Researcher: The target is a cysteine hydrolase family protein from Kordiimonas: MEIALLIIDVQKAMDHPKWGERNNPGAEEVMKRMLDRARSENWPVFHIQDCSSDPSSPYRAGQPLHDFKDEVKPTGGETIIQKTTGNAFYETELDTVLKAKQISKLVVMGVHTQHCVRATVEAAIENGYETSVLADAVVATAMNGMSADNVQEQILTKFEEMNVKINYLSDFII

The starting nanobody, numbered sequentially, is: QVQLQESGGGLVQPGGSLRLSCAASGTTSNIYNMGWYRQAPGKERELVASILSGDFTVYAESVEGRFTISRDNVKNTLYLQMNSLKPEDTAMYYCRDSYYDSWGQGTQVTVSS

Predicted starting complex, target first:
Amino acid sequence: MEIALLIIDVQKAMDHPKWGERNNPGAEEVMKRMLDRARSENWPVFHIQDCSSDPSSPYRAGQPLHDFKDEVKPTGGETIIQKTTGNAFYETELDTVLKAKQISKLVVMGVHTQHCVRATVEAAIENGYETSVLADAVVATAMNGMSADNVQEQILTKFEEMNVKINYLSDFII
Amino acid sequence: QVQLQESGGGLVQPGGSLRLSCAASGTTSNIYNMGWYRQAPGKERELVASILSGDFTVYAESVEGRFTISRDNVKNTLYLQMNSLKPEDTAMYYCRDSYYDSWGQGTQVTVSS
Repeated sequence: MEIALLIIDVQKAMDHPKWGERNNPGAEEVMKRMLDRARSENWPVFHIQDCSSDPSSPYRAGQPLHDFKDEVKPTGGETIIQKTTGNAFYETELDTVLKAKQISKLVVMGVHTQHCVRATVEAAIENGYETSVLADAVVATAMNGMSADNVQEQILTKFEEMNVKINYLSDFII
Repeated sequence: QVQLQESGGGLVQPGGSLRLSCAASGTTSNIYNMGWYRQAPGKERELVASILSGDFTVYAESVEGRFTISRDNVKNTLYLQMNSLKPEDTAMYYCRDSYYDSWGQGTQVTVSS
């Protein structure tokens, strides 16, 4: 029975101006420290890479913004799962690899809290994974007149209603 | 951009074998994950087998031990060797590249007596 770190869409594309105002300005440093901790504990690490089919998206393949950010750059032995929708489980290898490694618990970080993180967390619960979200390492954006912080809080509240545990980096680094 | 063309499907009896091929053309140098998916009538498309970064192979539980995925990087061709075929394996089989979100047109596999 093992815990895995799931890192969602932490690619250079997330810095593109089109996303507007974000919360958690220190999130990438938190992600780096959490990744370092997971590596030191020999947790399986899964890097989710969004490969948008929209030719205008910063997340489309074949250009520099598609690359992983330096803070979460994958190393050998870590798994890269490429997805084309918001749900990292949909038409990907993710569930099959997690089950083959006997993983039952997920710690989730990445972007954006209200989109791909939400969709993937919902699918993780539907697929029977005990799931926690690292609140200081998920990033929301402002939308529909709501600040990024208010968007974040709304989604984290929904996660709690779904029995998703809300964690912080301090829960893993003593 | 990459184009994918499947071949090798057909009609076989239960217990028979087929070898599917997927020829990749275009910009293939950045492709890490390639795999096979299948779709039976009235069902969702499902993963059959994939080769991931670092040549890690993944198989759906229903085909493990019967199917073997392999890749020829010189020919830019992905293969699926399908042994001990069962009626449940009847489906349209698709070659998949996740990096460019490319699917082939599919090749039909039909297993019946």

Modeller: All structures and binding effects here come from computation rather than measurement.

Researcher: Is S53T with G54N affinity-enhancing, reducing or neutral?

Modeller: Strongly enhancing, by prediction, so this becomes the current lead. Neither CDR2 position had a steady contact. Now Thr53 grazes target Ile80 and Gln82, while Asn54 hydrogen-bonds to the target's Glu78 backbone, plausibly anchoring the loop. Binder Asn33 and Arg96 also gain hydrogen bonds.

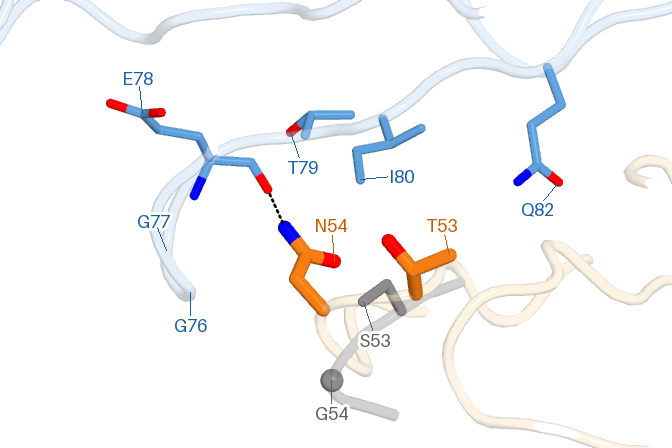
G54N and S53T near target Glu78, Ile80 and Gln82, with old side chains gray, new ones orange and target residues blue. Dashes in these pictures mark polar contacts in a single prediction; some don't hold up in repeat predictions, and the text doesn't count them.

Researcher: How do L52N, N54R and F56D affect the favourability of binding?

Modeller: It is predicted to fall sharply. In the current lead, these CDR2 positions meet target Glu93, Glu78 and Val97 respectively. The variant has no reliable placement, but making two hydrophobic residues polar may undermine the packing.

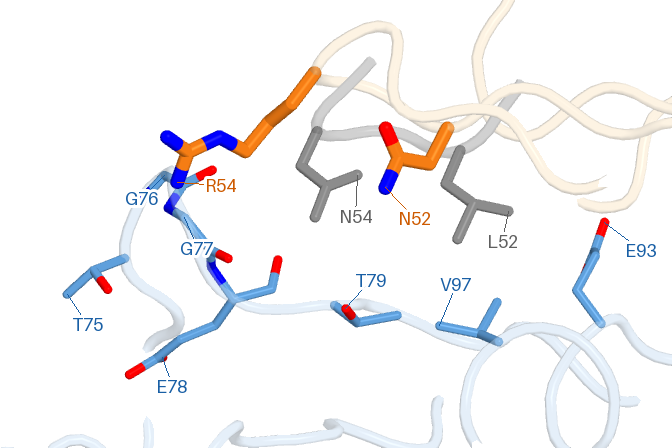
N54R and L52N, laid onto the earlier pose, near target Glu78, Glu93 and Val97.

Researcher: Which way do Y100F and D101N shift affinity?

Modeller: Neither way appreciably, in the prediction, so the current lead stays. In CDR3, Phe100 keeps the tyrosine's contact with target Ala61 but not Gly62, and Asn101 rests against target Thr84 as the aspartate did.

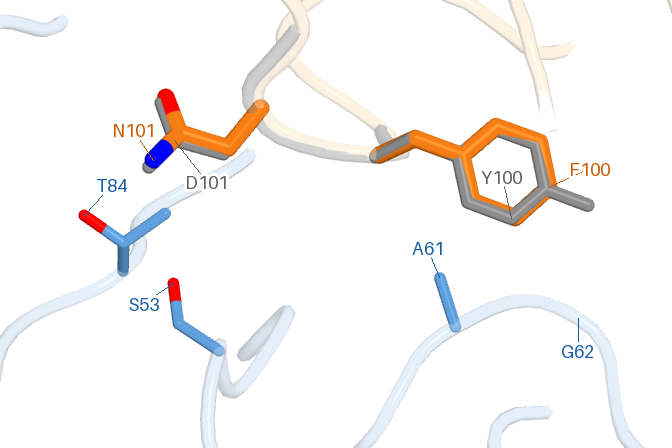
Y100F and D101N near target Ala61, Gly62 and Thr84.

Researcher: Is the effect of Y32N, Y100F and D101N positive, negative or null?

Modeller: Positive, as modelled, and all three carry forward. Asn101 now hydrogen-bonds to target Ser53. Only Y32N distinguishes this from the previous round, so it appears to help in this combination. Both versions of that CDR1 residue merely brush target Gln82, suggesting an indirect effect.

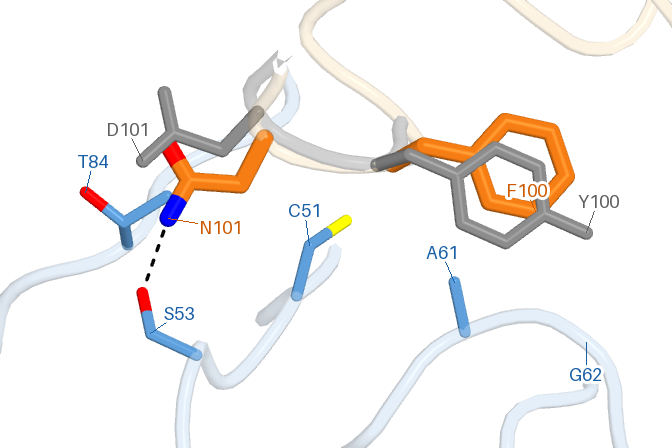
D101N and Y100F near target Ser53, Ala61 and Thr84.

Researcher: Should I be hopeful or worried about S29V, N54D and S98G?

Modeller: Worried; binding is predicted to worsen. Asp54 loses the bond to the target's Glu78 backbone, perhaps because aspartate lacks asparagine's donor group and brings negative charge near a glutamate. Gly98 loosens CDR3's contact with target Gln82, while binder position 29 still has no steady partner.

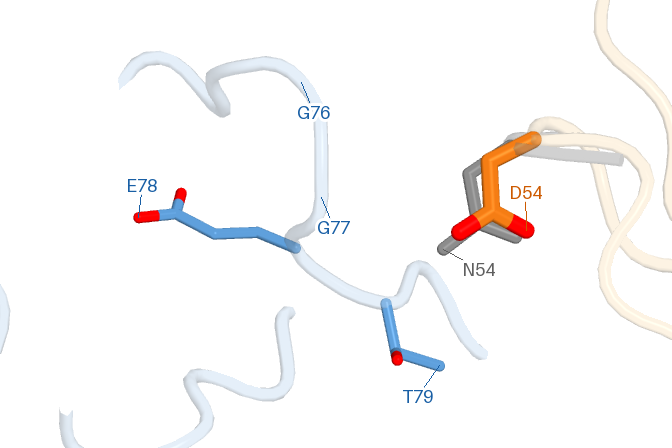
N54D near target Gly77, Glu78 and Thr79.

Researcher: Is binding gained or reduced with N32Y, T53S and N54D?

Modeller: Greatly reduced, by prediction. Tyr32 lies more snugly against target Gln82, but binder Ile31 loses its backbone bond there and Asn33 its packing. Binder Ser53 grazes only target Ile80, and Asp54 again gives up the bond to target Glu78.

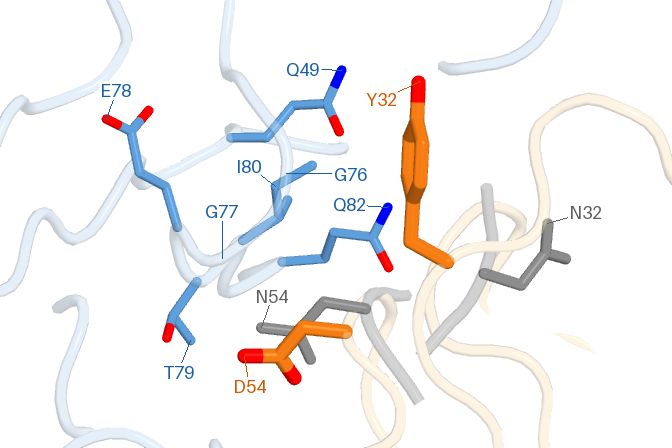
N54D and N32Y near target Glu78, Ile80 and Gln82.

Researcher: How would you categorise D55G, F56M and F100S?

Modeller: As affinity-enhancing in the prediction; they join the current lead. Met56 replaces phenylalanine against target Val97, Ser100 lets go of target Ala61, and binder Tyr99 regains a bond to the target's Gly62 backbone. Binder position 55 has no steady contact either way, though glycine might ease the CDR2 turn. No single change can take the credit.

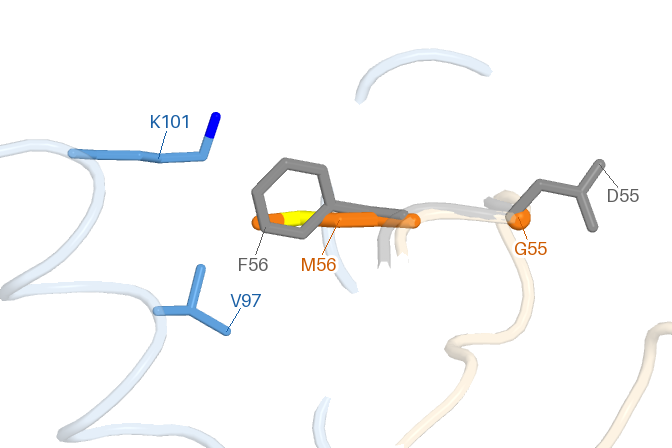
F56M and D55G near target Val97 and Lys101.

Researcher: What happens to the favourability of binding with N33Q and S50E?

Modeller: It is computed to drop steeply, leaving no trustworthy pose. Binder Asn33 was bonded to target Ile80 and Gln82, and binder Ser50 to target Glu93. A glutamate replacing that serine could crowd and repel Glu93.

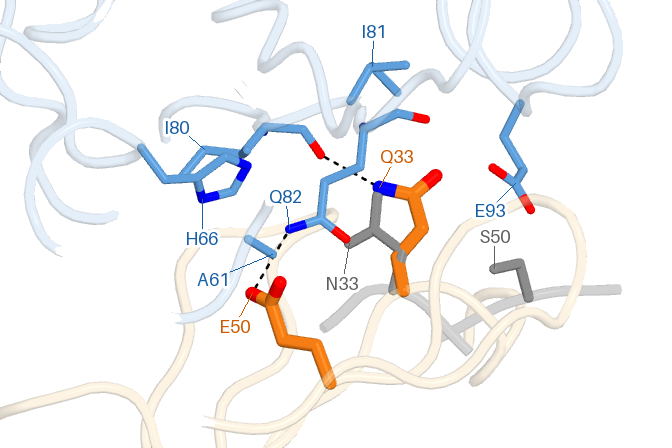
N33Q and S50E near target Ile80, Gln82 and Glu93.

Researcher: In which direction do N33A, S98T and Y99I move affinity?

Modeller: Downward, by prediction. Ala33 keeps its backbone bond to target Gln82 but has no amide to reach the Ile80 backbone. Ile99 still meets target Ala61 and His66, yet loses tyrosine's bonds to Gly62 and Gln82. Closer packing of binder Thr98 against Gln82 apparently cannot compensate.

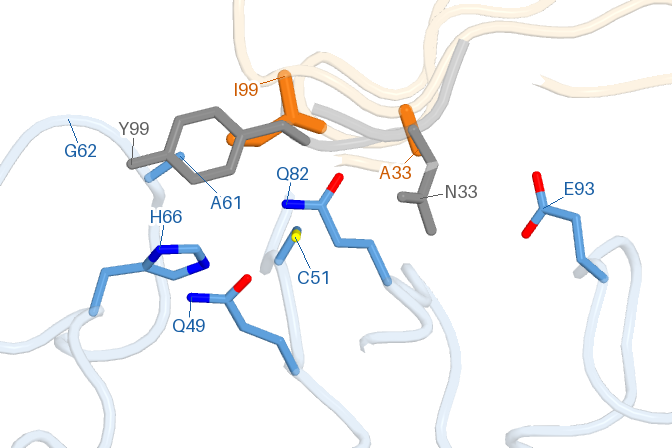
Y99I and N33A near target Ala61, Gly62, His66 and Gln82.

Researcher: Are L52Y and S98I positive, negative or null for affinity?

Modeller: Strongly negative, as modelled. Leu52 sat against target Glu93, and Ser98 skimmed target Cys51, Gln82 and Glu93. The larger replacements may not fit, but without a dependable pose that remains conjecture.

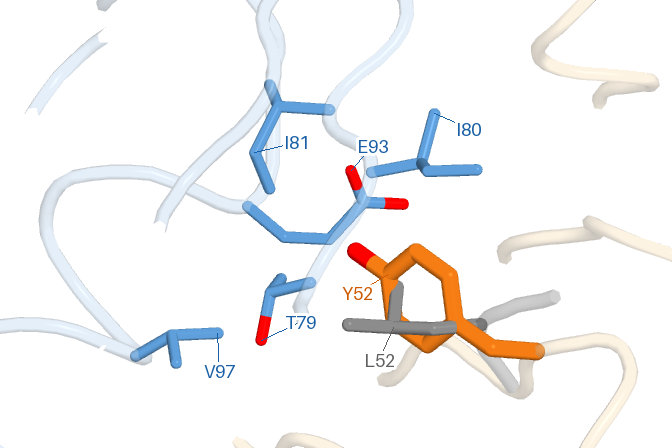
L52Y, laid onto the earlier pose, near target Ile81, Glu93 and Val97.

Researcher: Should I welcome N32H with S98V, or be wary?

Modeller: Be wary; binding is expected to weaken. His32 brushes target Gln82 as asparagine did. Val98 packs more closely than serine, against target Gln82 and Lys83, but binder Ile31 and Tyr99 lose their backbone bonds to Gln82. The new packing may come at its neighbours' expense.

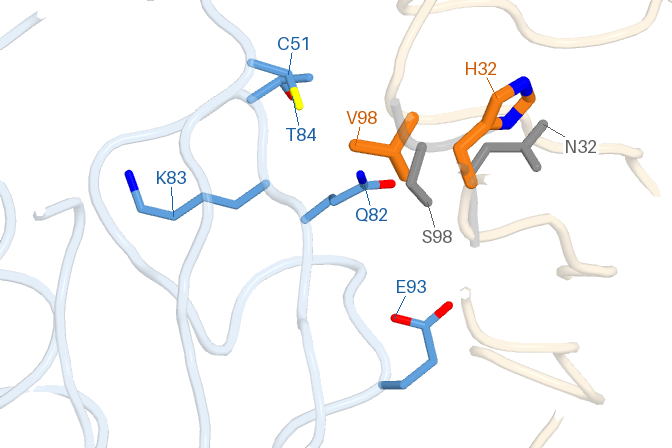
S98V and N32H near target Gln82 and Lys83.

Researcher: Do we gain or lose binding with N32Q, N54D and Y59D?

Modeller: We lose some, by prediction. Binder positions 32 and 59 keep their faint contacts with target Gln82 and Thr96 respectively. Asp54 again forfeits the target's Glu78 backbone bond, and binder Asn101 loses its bond to target Ser53.

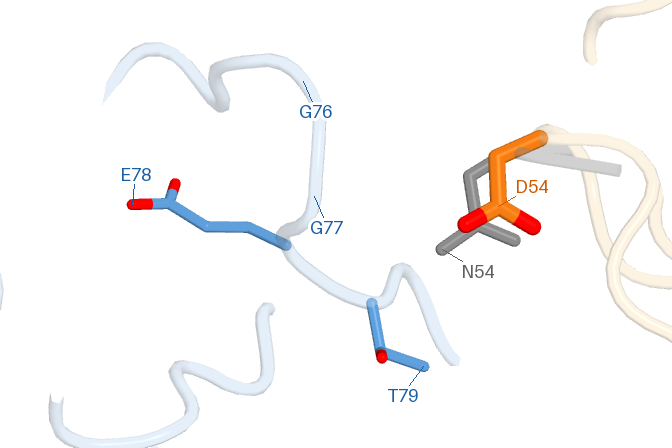
N54D beside the target stretch from Gly76 to Thr79.

Researcher: Is N54G with N101K enhancing, reducing or neutral?

Modeller: Strongly affinity-reducing, as computed, with no convincing placement. Glycine removes the amide that reached target Glu78, while lysine puts a long, charged chain where asparagine met target Ser53 and Thr84. CDR2 and CDR3 may both lose a foothold.

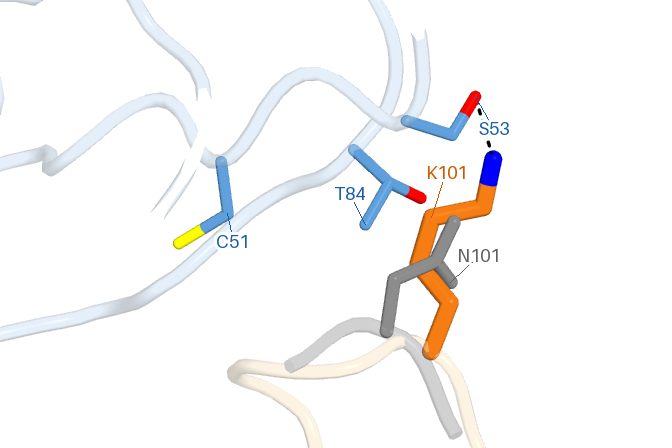
N101K near target Cys51, Ser53 and Thr84.

Researcher: How favourable is binding after N33Q and Y99N?

Modeller: Much less so, by prediction. Gln33 bonds to target Gln82 and Glu93 but no longer to Ile80. Asn99 keeps only the backbone bond to target Gln82, losing the aromatic ring's packing against Ala61, His66 and Gln82. Binder Ile31 and Asn54 lose their hydrogen bonds too.

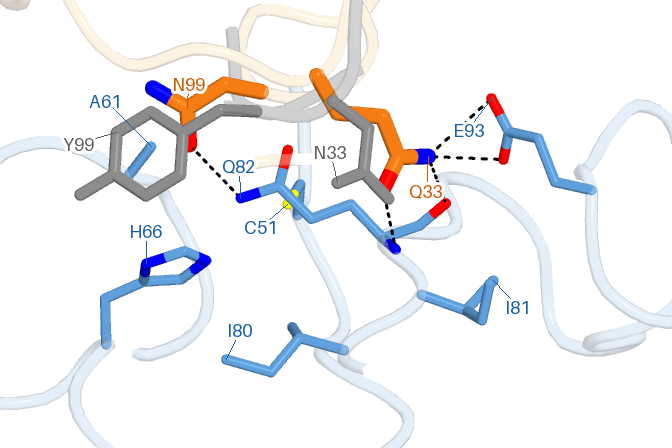
Y99N and N33Q near target His66, Ile80, Gln82 and Glu93.

Researcher: Where do L52S and M56L take affinity?

Modeller: Far downward, as modelled, and the pose becomes uncertain. Leu52 and Met56 covered target Glu93 and Val97 respectively. Serine offers much less packing surface, which makes it the likelier cause, though this round does not separate the changes.

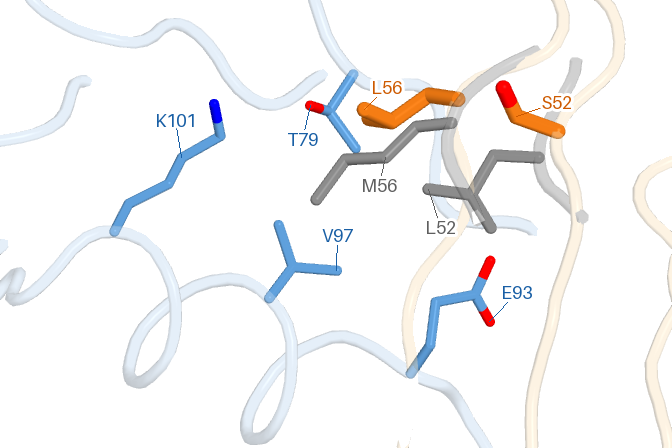
M56L and L52S near target Glu93 and Val97.

Researcher: Is the net effect of N32S, N54P and Y99K positive, negative or null?

Modeller: Negative, by prediction. Ser32 still grazes target Gln82, but Pro54, which cannot donate a hydrogen bond, loses target Glu78. Lys99 lies against target Cys51, Ala61, His66 and Gln82 without tyrosine's hydrogen bonds, suggesting that packing alone may be insufficient there.

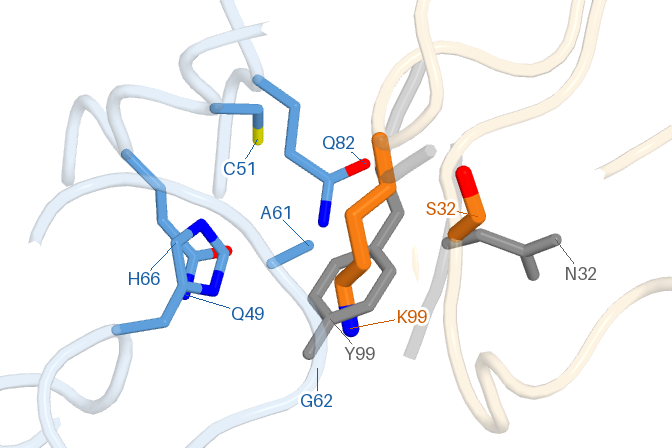
Y99K and N32S near target Ala61, His66 and Gln82.

Researcher: Are S50L, N54W and Y59D cause for optimism or concern?

Modeller: Concern; predicted binding is far weaker, with no credible pose. Bulky side chains replace the small polar ones that bonded to target Glu93 and Glu78, plausibly crowding both sites. Binder Tyr59 had only a light contact with target Thr96.

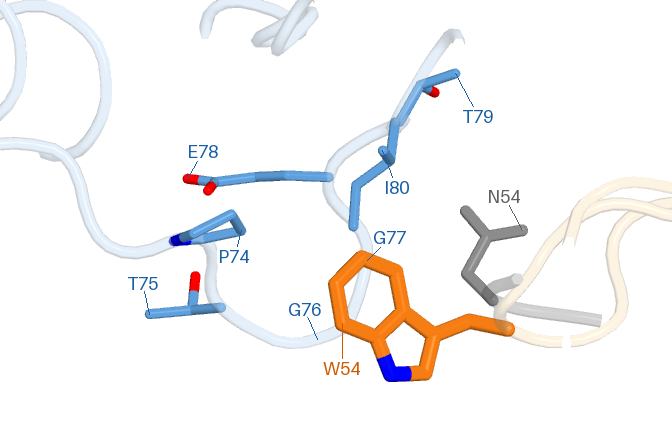
N54W near target Gly77, Glu78 and Thr79.

Researcher: Which design is best overall?

Modeller: The current lead, carrying Y32N, S53T, G54N, D55G, F56M, Y100S and D101N. It is predicted to bind far better than the start, with a confidently modelled interface: QVQLQESGGGLVQPGGSLRLSCAASGTTSNINNMGWYRQAPGKERELVASILTNGMTVYAESVEGRFTISRDNVKNTLYLQMNSLKPEDTAMYYCRDSYSNSWGQGTQVTVSS

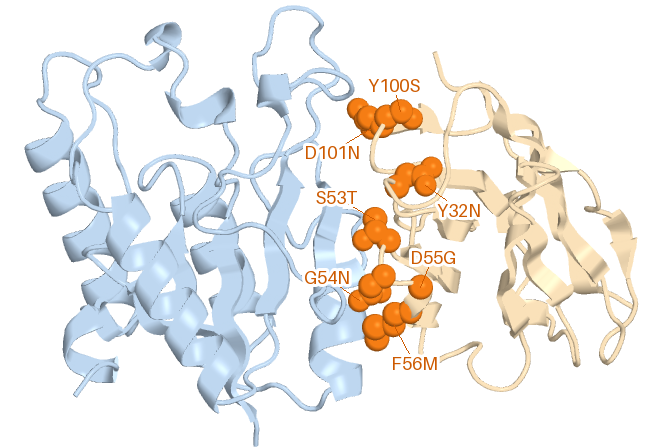
The final complex, with the target pale blue, the binder pale orange and side chains that differ from the start as orange spheres.

Researcher: What does this target want from a binder?

Modeller: The predictions favour hydrogen bonds to its exposed backbone: binder Asn33 to Ile80, Asn54 to Glu78, and Tyr99 to Gly62, with that tyrosine's ring against target Ala61 and His66. Target Gln82 is held by the backbones of binder Ile31, Asn33 and Tyr99, while binder Asn101 supplies a compact amide beside target Ser53 and Thr84.

Around target Glu93, Thr96 and Val97, they favour a small hydroxyl at binder position 50 among hydrophobic Leu47, Leu52, Met56 and Val58. Framework Tyr37, Arg45 and Trp103 hold target Glu91, though no round varies them.

They disfavour replacing binder Asn33, Leu52, Asn54 or Tyr99, putting acid or bulk at position 50, and exchanging Ser98 for glycine or a branched residue. Those changes all come in combinations, so each position's share remains an inference.